The target is ParE, a plasmid stabilization protein from Pseudomonadota, and the sequence here may be just one domain of it. The site spans a short strand, the two helices that follow it and part of the acidic C-terminal tail.

Target sequence: MKPKEWALDISSVALRDYQEILVWTQSQFSSQQARIYAQTIASALQELQGGPDIPGVKWRPELGKKIASLHVARKGYKGRHFVIFNVIENSAVIRVLRLFHDSMDLQRHQLSFDTKDDLVDKKDDAE

Starting minibinder, 64 residues: MDSFMEILLRLYEERVRRAIRRGDPLTEKARLLFNILLEFAPPEIVKEAREALAEFRRARRARQ

Here is the predicted structure of the unmutated complex.
């Protein structure tokens, strides 16, 4: 697939996941380690802006239509989380749904992708 | 060069401007964005986020 810029749409639930991961990292290690891990996760998301056809993406049809995962441990960065995302090809959007620790059973957490918070912000999305 | 915190800042600022235009309160997503920026973003980004919130508060007071 030729490179084109894909937009990131980050769900409220994924924002909460991000915040919780960083708060935990800060409390267990340091503010510096939390900032490093914030950049590690950000690097993975920035790569998805080039499109979902990149190394490390695993399509997850068991989780839903056009749902995929990408592990954040890339380019020498260390990490223990998957980015779970929905690919909206018509508008070239990567919708970040969750950030899960890689020890979690993704299928067991299937219902966690159905959040009202993104639906409540539909007015903002309609623009 | 573009950091994720800059992306979050742009999303936050857009939601603040939208709320000002509409006369709406800030959404839950806007509050989450602000809290993440305040806690984890570099000082220059935090400053911009605080300025956007201050602009919202000024606009809200002007309506009262």
């Amino acid at each position: 697939m030729k490179p084109k810029e894909w937009a990131l749409d980050i769900s409220s639930v994924a924002l909460r996941d991000y915040q919780e991961i960083l708060v935990w990292t800060q409390s267990q290690f340091s503010s510096q380690q939390a900032r490093i891990y914030a950049q590690t996760i950000a690097s993975a998301l920035q790569e998805l802006q080039g499109g979902p056809d990149i190394p490390g993406v695993k399509w997850r049809p068991e989780l839903g239509k056009k749902i995929a995962s990408l592990h954040v441990a890339r380019k020498g960065y260390k990490g223990r989380h998957f980015v779970i995302f929905n690919v909206i090809e018509n508008s070239a959007v990567i919708r970040v749904l969750r950030l899960f620790h890689d020890s979690m059973d993704l299928q067991r957490h299937q219902l966690s992708f159905d959040t009202k918070d993104d639906l409540v912000d539909k007015k903002d999305d309609a623009e | 060069m573009d950091s994720f915190m800059e992306i979050l800042l742009r999303l936050y600022e857009e939601r603040v401007r939208r709320a000002i235009r509409r006369g709406d309160p800030l959404t839950e997503k806007a509050r989450l964005l602000f809290n993440i920026l305040l806690e984890f973003a570099p000082p220059e980004i935090v400053k911009e986020a605080r300025e956007a919130l201050a602009e919202f508060r000024r606009a809200r007071r002007a309506r009262q």

Nothing here has been measured, so the structures and the changes in binding are all predictions. Each design adds one mutation to the reference, meaning the best binder so far.

Consider Lys29 to Leu, in the binder's second helix. Predicted affinity falls relative to the reference. The lysine forms a salt bridge with target Asp9, hydrogen bonds to the backbone of Ile10 and rests against Ser11 and Leu15. With leucine, the binder cannot be placed reliably, plausibly because a hydrocarbon side chain supplies neither polar interaction.

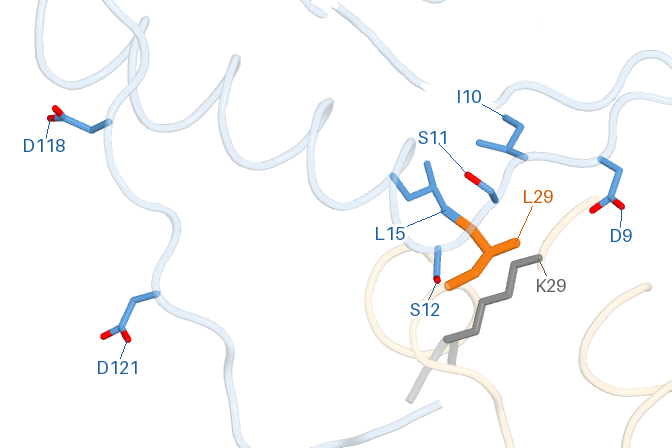
Lys29 to Leu, with the old side chain in gray, the new one in orange and target residues, including Asp9, Ile10, Ser11 and Leu15, in blue. Each close-up shows one of several predicted models, with close polar atoms joined by dashes; the discussion ignores those that don't recur across predictions.

What Arg18 to Tyr does, basically, is leave predicted binding as it was. This first-helix arginine pairs with Asp124 in the target's tail, whereas tyrosine only grazes Asp124 and Asp125. The salt bridge seems to be worth little.

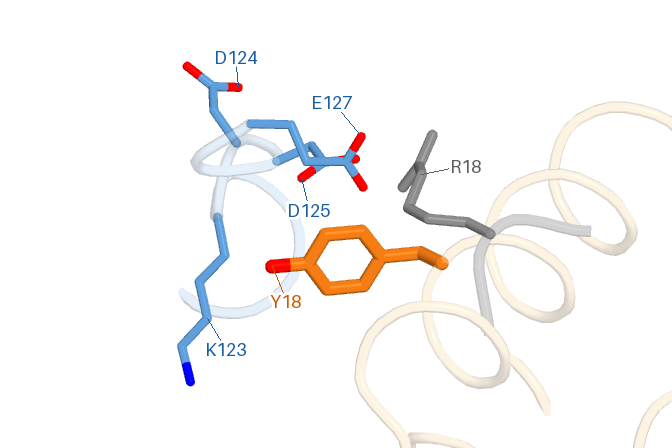
Arg18 to Tyr, with target Lys123, Asp124, Asp125 and Glu127.

For Leu33 to Asp, in the second helix, the predicted change in binding is a large decrease. Leucine sits against target Leu15, and the aspartate design has no dependable bound arrangement. The likely problem is the cost of stripping water from a charge to put it beside a hydrophobic side chain.

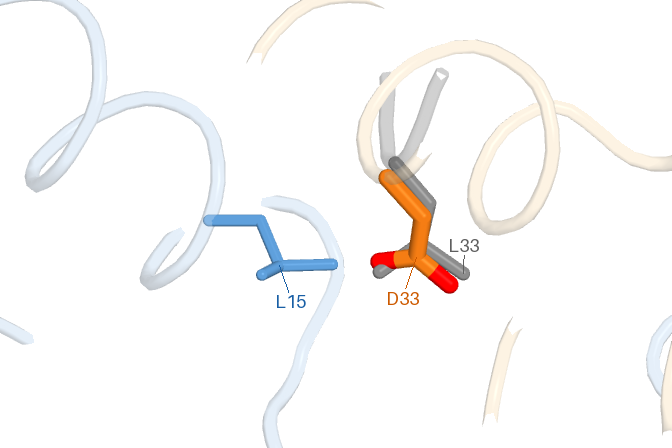
Leu33 to Asp, with target Leu15.

With Ala41 to Gly, the binder likely ranks alongside the reference in predicted affinity. Neither residue at this loop position keeps contact with the target. Binder Arg18 and Arg22 lose their salt bridges to target Asp124, at no apparent cost.

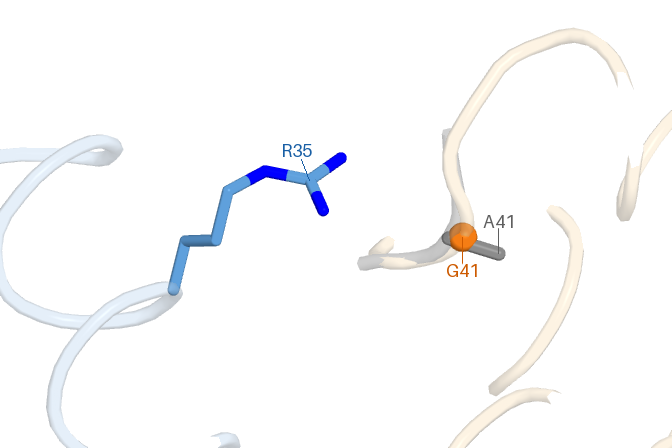
Ala41 to Gly, with target Arg35.

Take Arg18 to Asn. Computed affinity is neither raised nor lowered. The shorter, neutral side chain gives up target Asp124 and just brushes Asp125, while binder Arg22 also loses its bridge to Asp124. Since both tyrosine and asparagine are tolerated, the position appears not to need a charge.

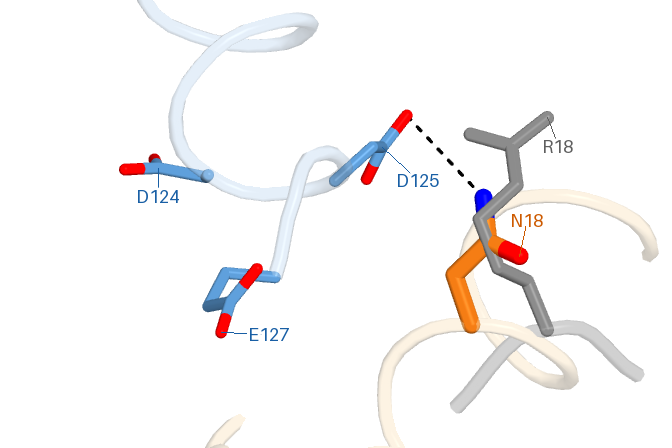
Arg18 to Asn, with target Asp124, Asp125 and Glu127.

What Ile7 to Gln does is reduce predicted binding. Isoleucine, in the first helix, lies against Leu8 on the target's strand. Glutamine instead hydrogen bonds to the backbone of target Leu8 and Ile10 and leans on Ile10, with the binder docked differently. The new hydrogen bonds may not repay the lost hydrophobic contact, though the shift makes the cause hard to isolate.

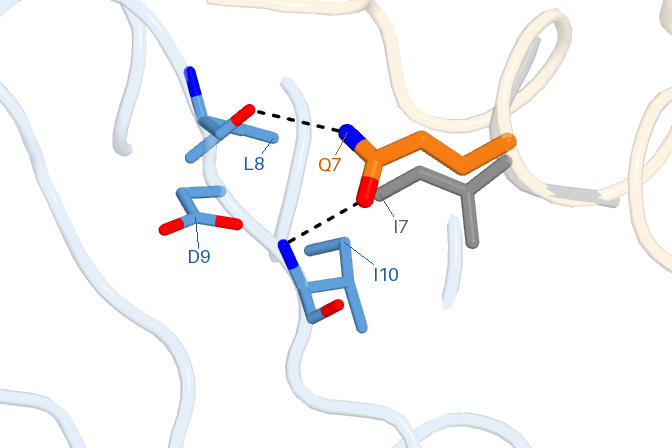
Ile7 to Gln, with the old binder overlaid on the new pose beside target Leu8, Asp9 and Ile10.

For Glu39 to Gln, in the second helix, essentially no change in binding is predicted. Glutamate hydrogen bonds to target Gln26, while glutamine makes only glancing contact with Val23 and Gln26. The bridges from binder Arg18 and Arg22 to target Asp124 also go. None of these links looks essential.

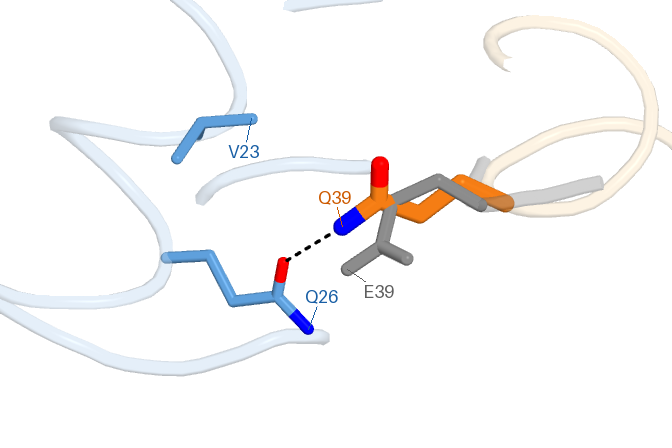
Glu39 to Gln, with target Val23 and Gln26.

With Arg22 to Lys, in the first helix, the binder is expected to rank level with the reference. Lysine keeps the positive charge but loses the salt bridge to target Asp124 and finds no lasting partner, again suggesting that this pairing adds little.

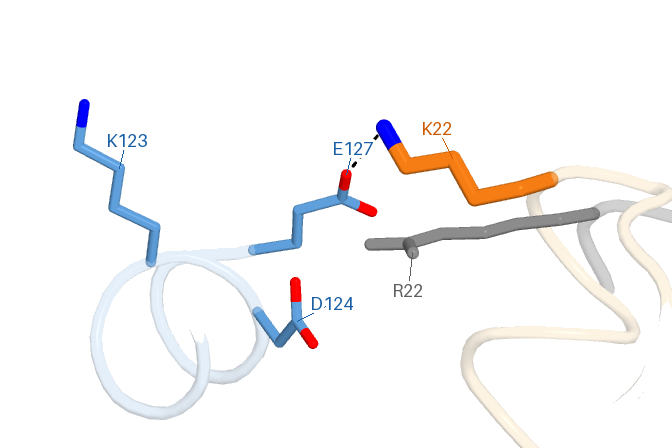
Arg22 to Lys, with target Lys123, Asp124 and Glu127.

Consider Asn35 to Glu, in the second helix. Modelled affinity stays about where it is. A faint contact with target Gln19 becomes a hydrogen bond, and binder Arg22 lets go of target Asp124. Hydrogen bonds often just replace bonds to water, which could be why there is no gain.

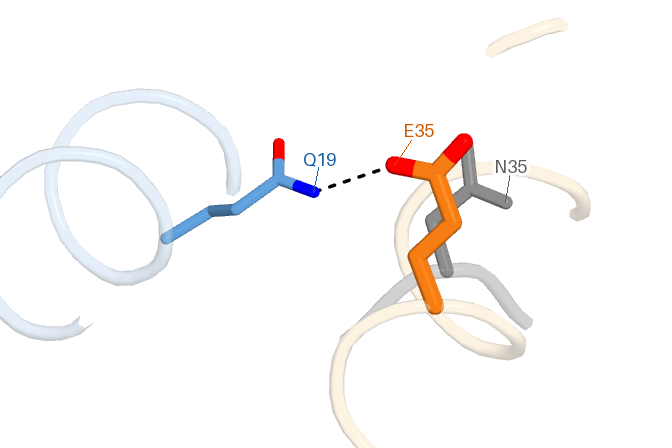
Asn35 to Glu, with target Gln19.

Arg15 to Gln, in the first helix, basically leaves predicted binding alone. The arginine's salt bridge to target Asp121 disappears with nothing steady in its place, as do the bridges from binder Arg18 and Arg22 to target Asp124. Perhaps the tail is too mobile and exposed for these pairs to matter much.

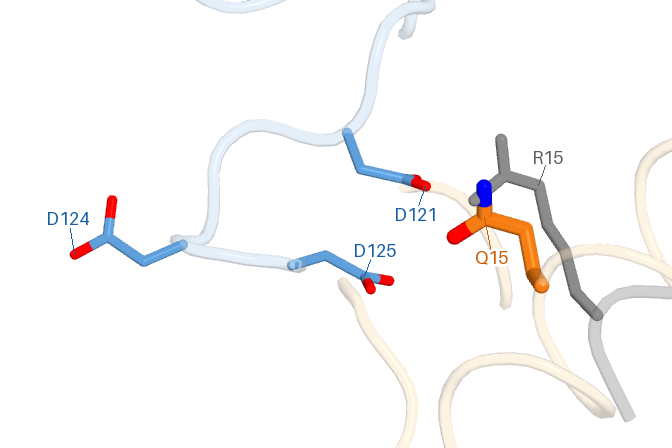
Arg15 to Gln, with target Asp121, Asp124 and Asp125.

For Val46 to Ala, in the third helix, the predicted change in binding is an increase, and this design becomes the reference. Neither side chain holds a contact with the target. Elsewhere, binder Arg15 and Arg18 gain salt bridges to target Asp125, binder Lys29 gains one to target Asp121, and binder Arg18 and Arg22 lose theirs to target Asp124. Given how little the tail has mattered, these contacts offer no clear explanation. Alanine favors helices more than valine does, so the benefit may lie in the binder's own fold.

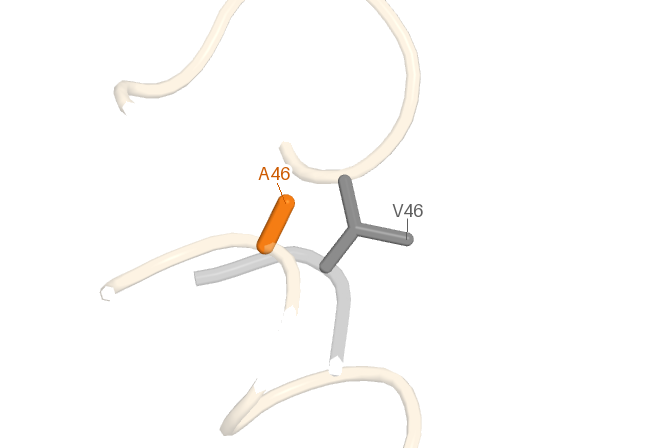
Val46 to Ala, with no target residue near enough to draw.

With Ile36 to Tyr, the binder is predicted to rank far below the reference. This second-helix isoleucine fits against target Tyr18 and Gln19, and the tyrosine design yields no trustworthy docking. A long aromatic side chain with a polar tip is probably too much for the space between the helices.

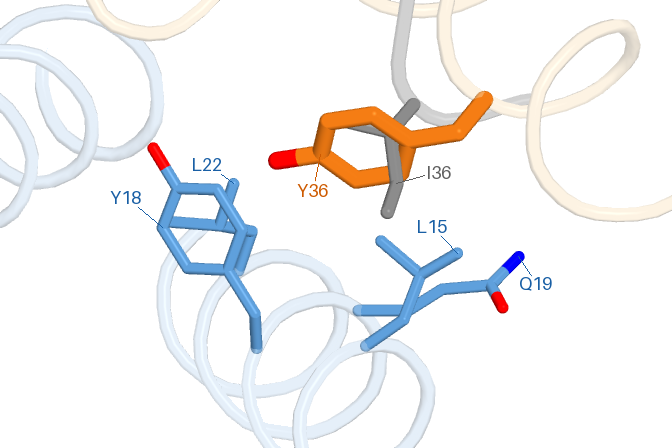
Ile36 to Tyr, with target Leu15, Tyr18, Gln19 and Leu22.

Take Arg31 to Gly, also in the second helix. Predicted affinity drops sharply. Arginine has no persistent target contact, and glycine only skims target Gln19 in a binder that now sits differently. Lost contacts at this position cannot explain that. Glycine may instead loosen the helix that presents binder Lys29, Leu33 and Ile36.

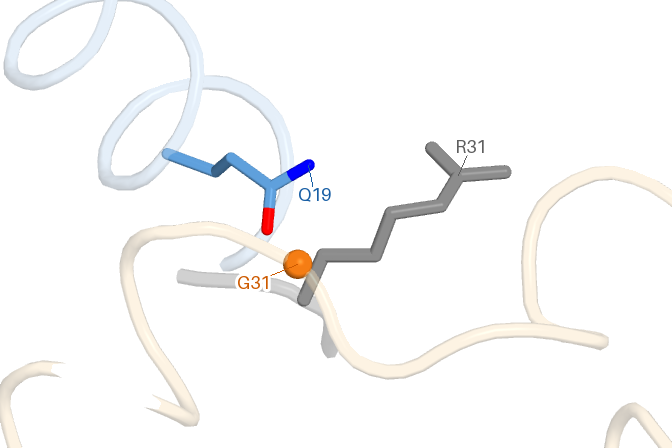
Arg31 to Gly, with the old binder overlaid on the new pose beside target Gln19.

What Leu38 to Val does is boost predicted binding, so it joins Ala46 in the reference. Neither residue at this second-helix position engages the target steadily, but a backbone hydrogen bond appears between binder Phe4 and target Gln46. The effect is presumably indirect, perhaps through how the binder's helices settle together.

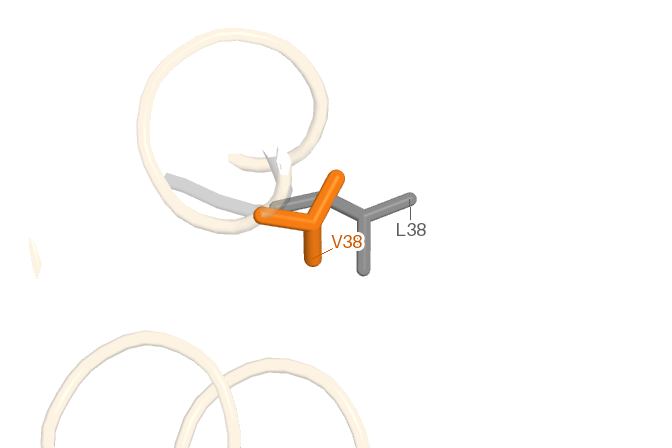
Leu38 to Val, with no target residue within drawing range.

For Phe4 to Asp, at the start of the first helix, computed binding increases, and the mutation is carried forward. Phenylalanine lies against target Leu8, Ile10, Tyr18, Ala42 and Leu45 and makes the backbone bond to Gln46, while aspartate rests only on target Ala42 and Ser43. Binder Met5 moves from target Tyr18 to Ala38, Gln39 and Ala42, and binder Met1 leaves target Glu5 and Gln49. Giving up so much hydrophobic contact would usually hurt. One reading is that removing the ring lets this end of the binder seat better along the target's helix.

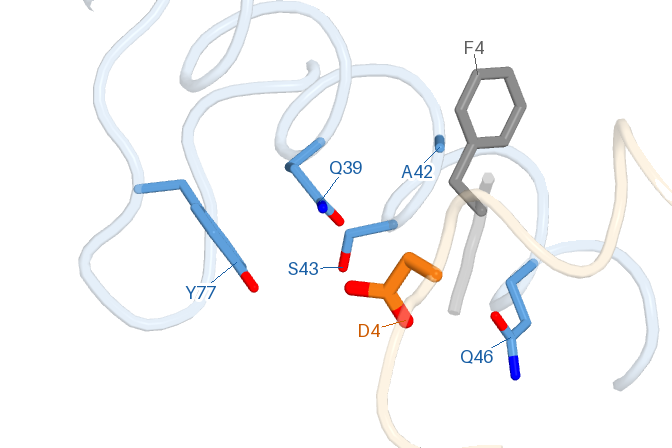
Phe4 to Asp, with the old binder overlaid on the new pose beside target Gln39, Ala42, Ser43 and Gln46.

With Lys29 to Met, the binder is expected to rank far below the reference. The lysine still ties into target Asp9 and the Ile10 backbone while touching Ser11 and Leu15, and methionine gives no reliable bound structure. Methionine has similar reach but no charged amine. Together with the leucine design, this points to the polar tip as the important part.

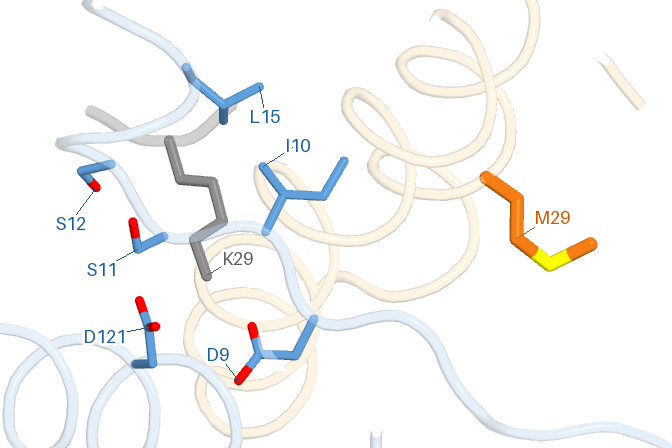
Lys29 to Met, with the variant overlaid on the earlier pose beside target Asp9, Ile10, Ser11 and Leu15.

Consider Asp4 to Lys. Predicted affinity is about unchanged, and the reference keeps aspartate. Lysine retains the contacts with target Ala42 and Ser43, adding a backbone hydrogen bond with target Gln39 and a hydrogen bond to Gln46. Opposite charges do equally well, so the gain over phenylalanine is unlikely to come from negative charge.

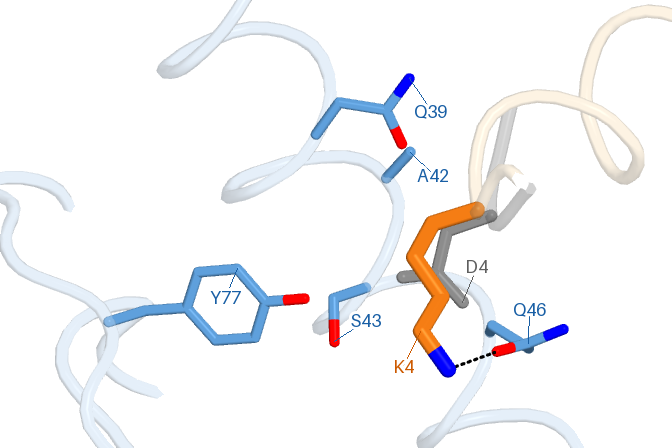
Asp4 to Lys, with target Gln39, Ala42, Ser43 and Gln46.

The best design overall combines Val46 to Ala, Leu38 to Val and Phe4 to Asp. It is predicted to bind far better than the starting binder, and its interface is modelled with confidence.

Final sequence: MDSDMEILLRLYEERVRRAIRRGDPLTEKARLLFNILVEFAPPEIAKEAREALAEFRRARRARQ

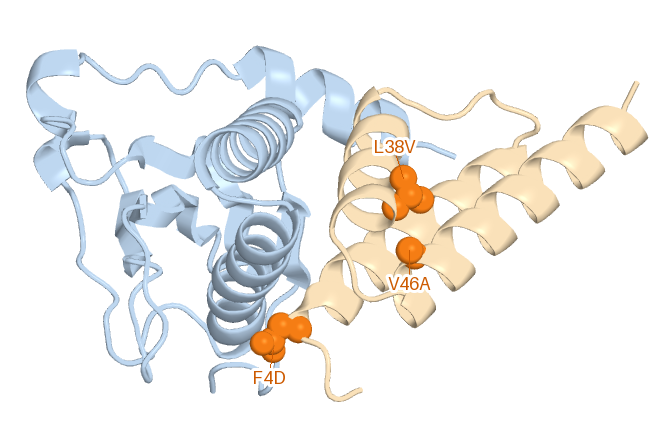
The final complex, with the target in pale blue, the binder in pale orange and the side chains that differ from the start as orange spheres.

Against this target, the predictions favor an interface built on the binder's second helix. That means lysine at 29 for target Asp9 and the Ile10 backbone, a hydrophobic residue such as leucine at 33 for target Leu15, and a compact aliphatic one at 36 for target Tyr18 and Gln19. Binder Glu28, Leu32 and Phe40 extend this face, though none was varied. On the first helix, isoleucine is preferred to glutamine at 7, against target Leu8, while position 4 does better with aspartate or lysine than with phenylalanine. Away from the interface, the predictions favor binder Val38 and Ala46.

They give little reward for individual salt bridges to the target's tail, or for hydrogen bonds from binder positions 35 and 39. What they advise against in the binder is a nonpolar replacement at 29, a negative charge at 33, a bulky ring at 36 and glycine at 31, within the helix that holds those side chains in place.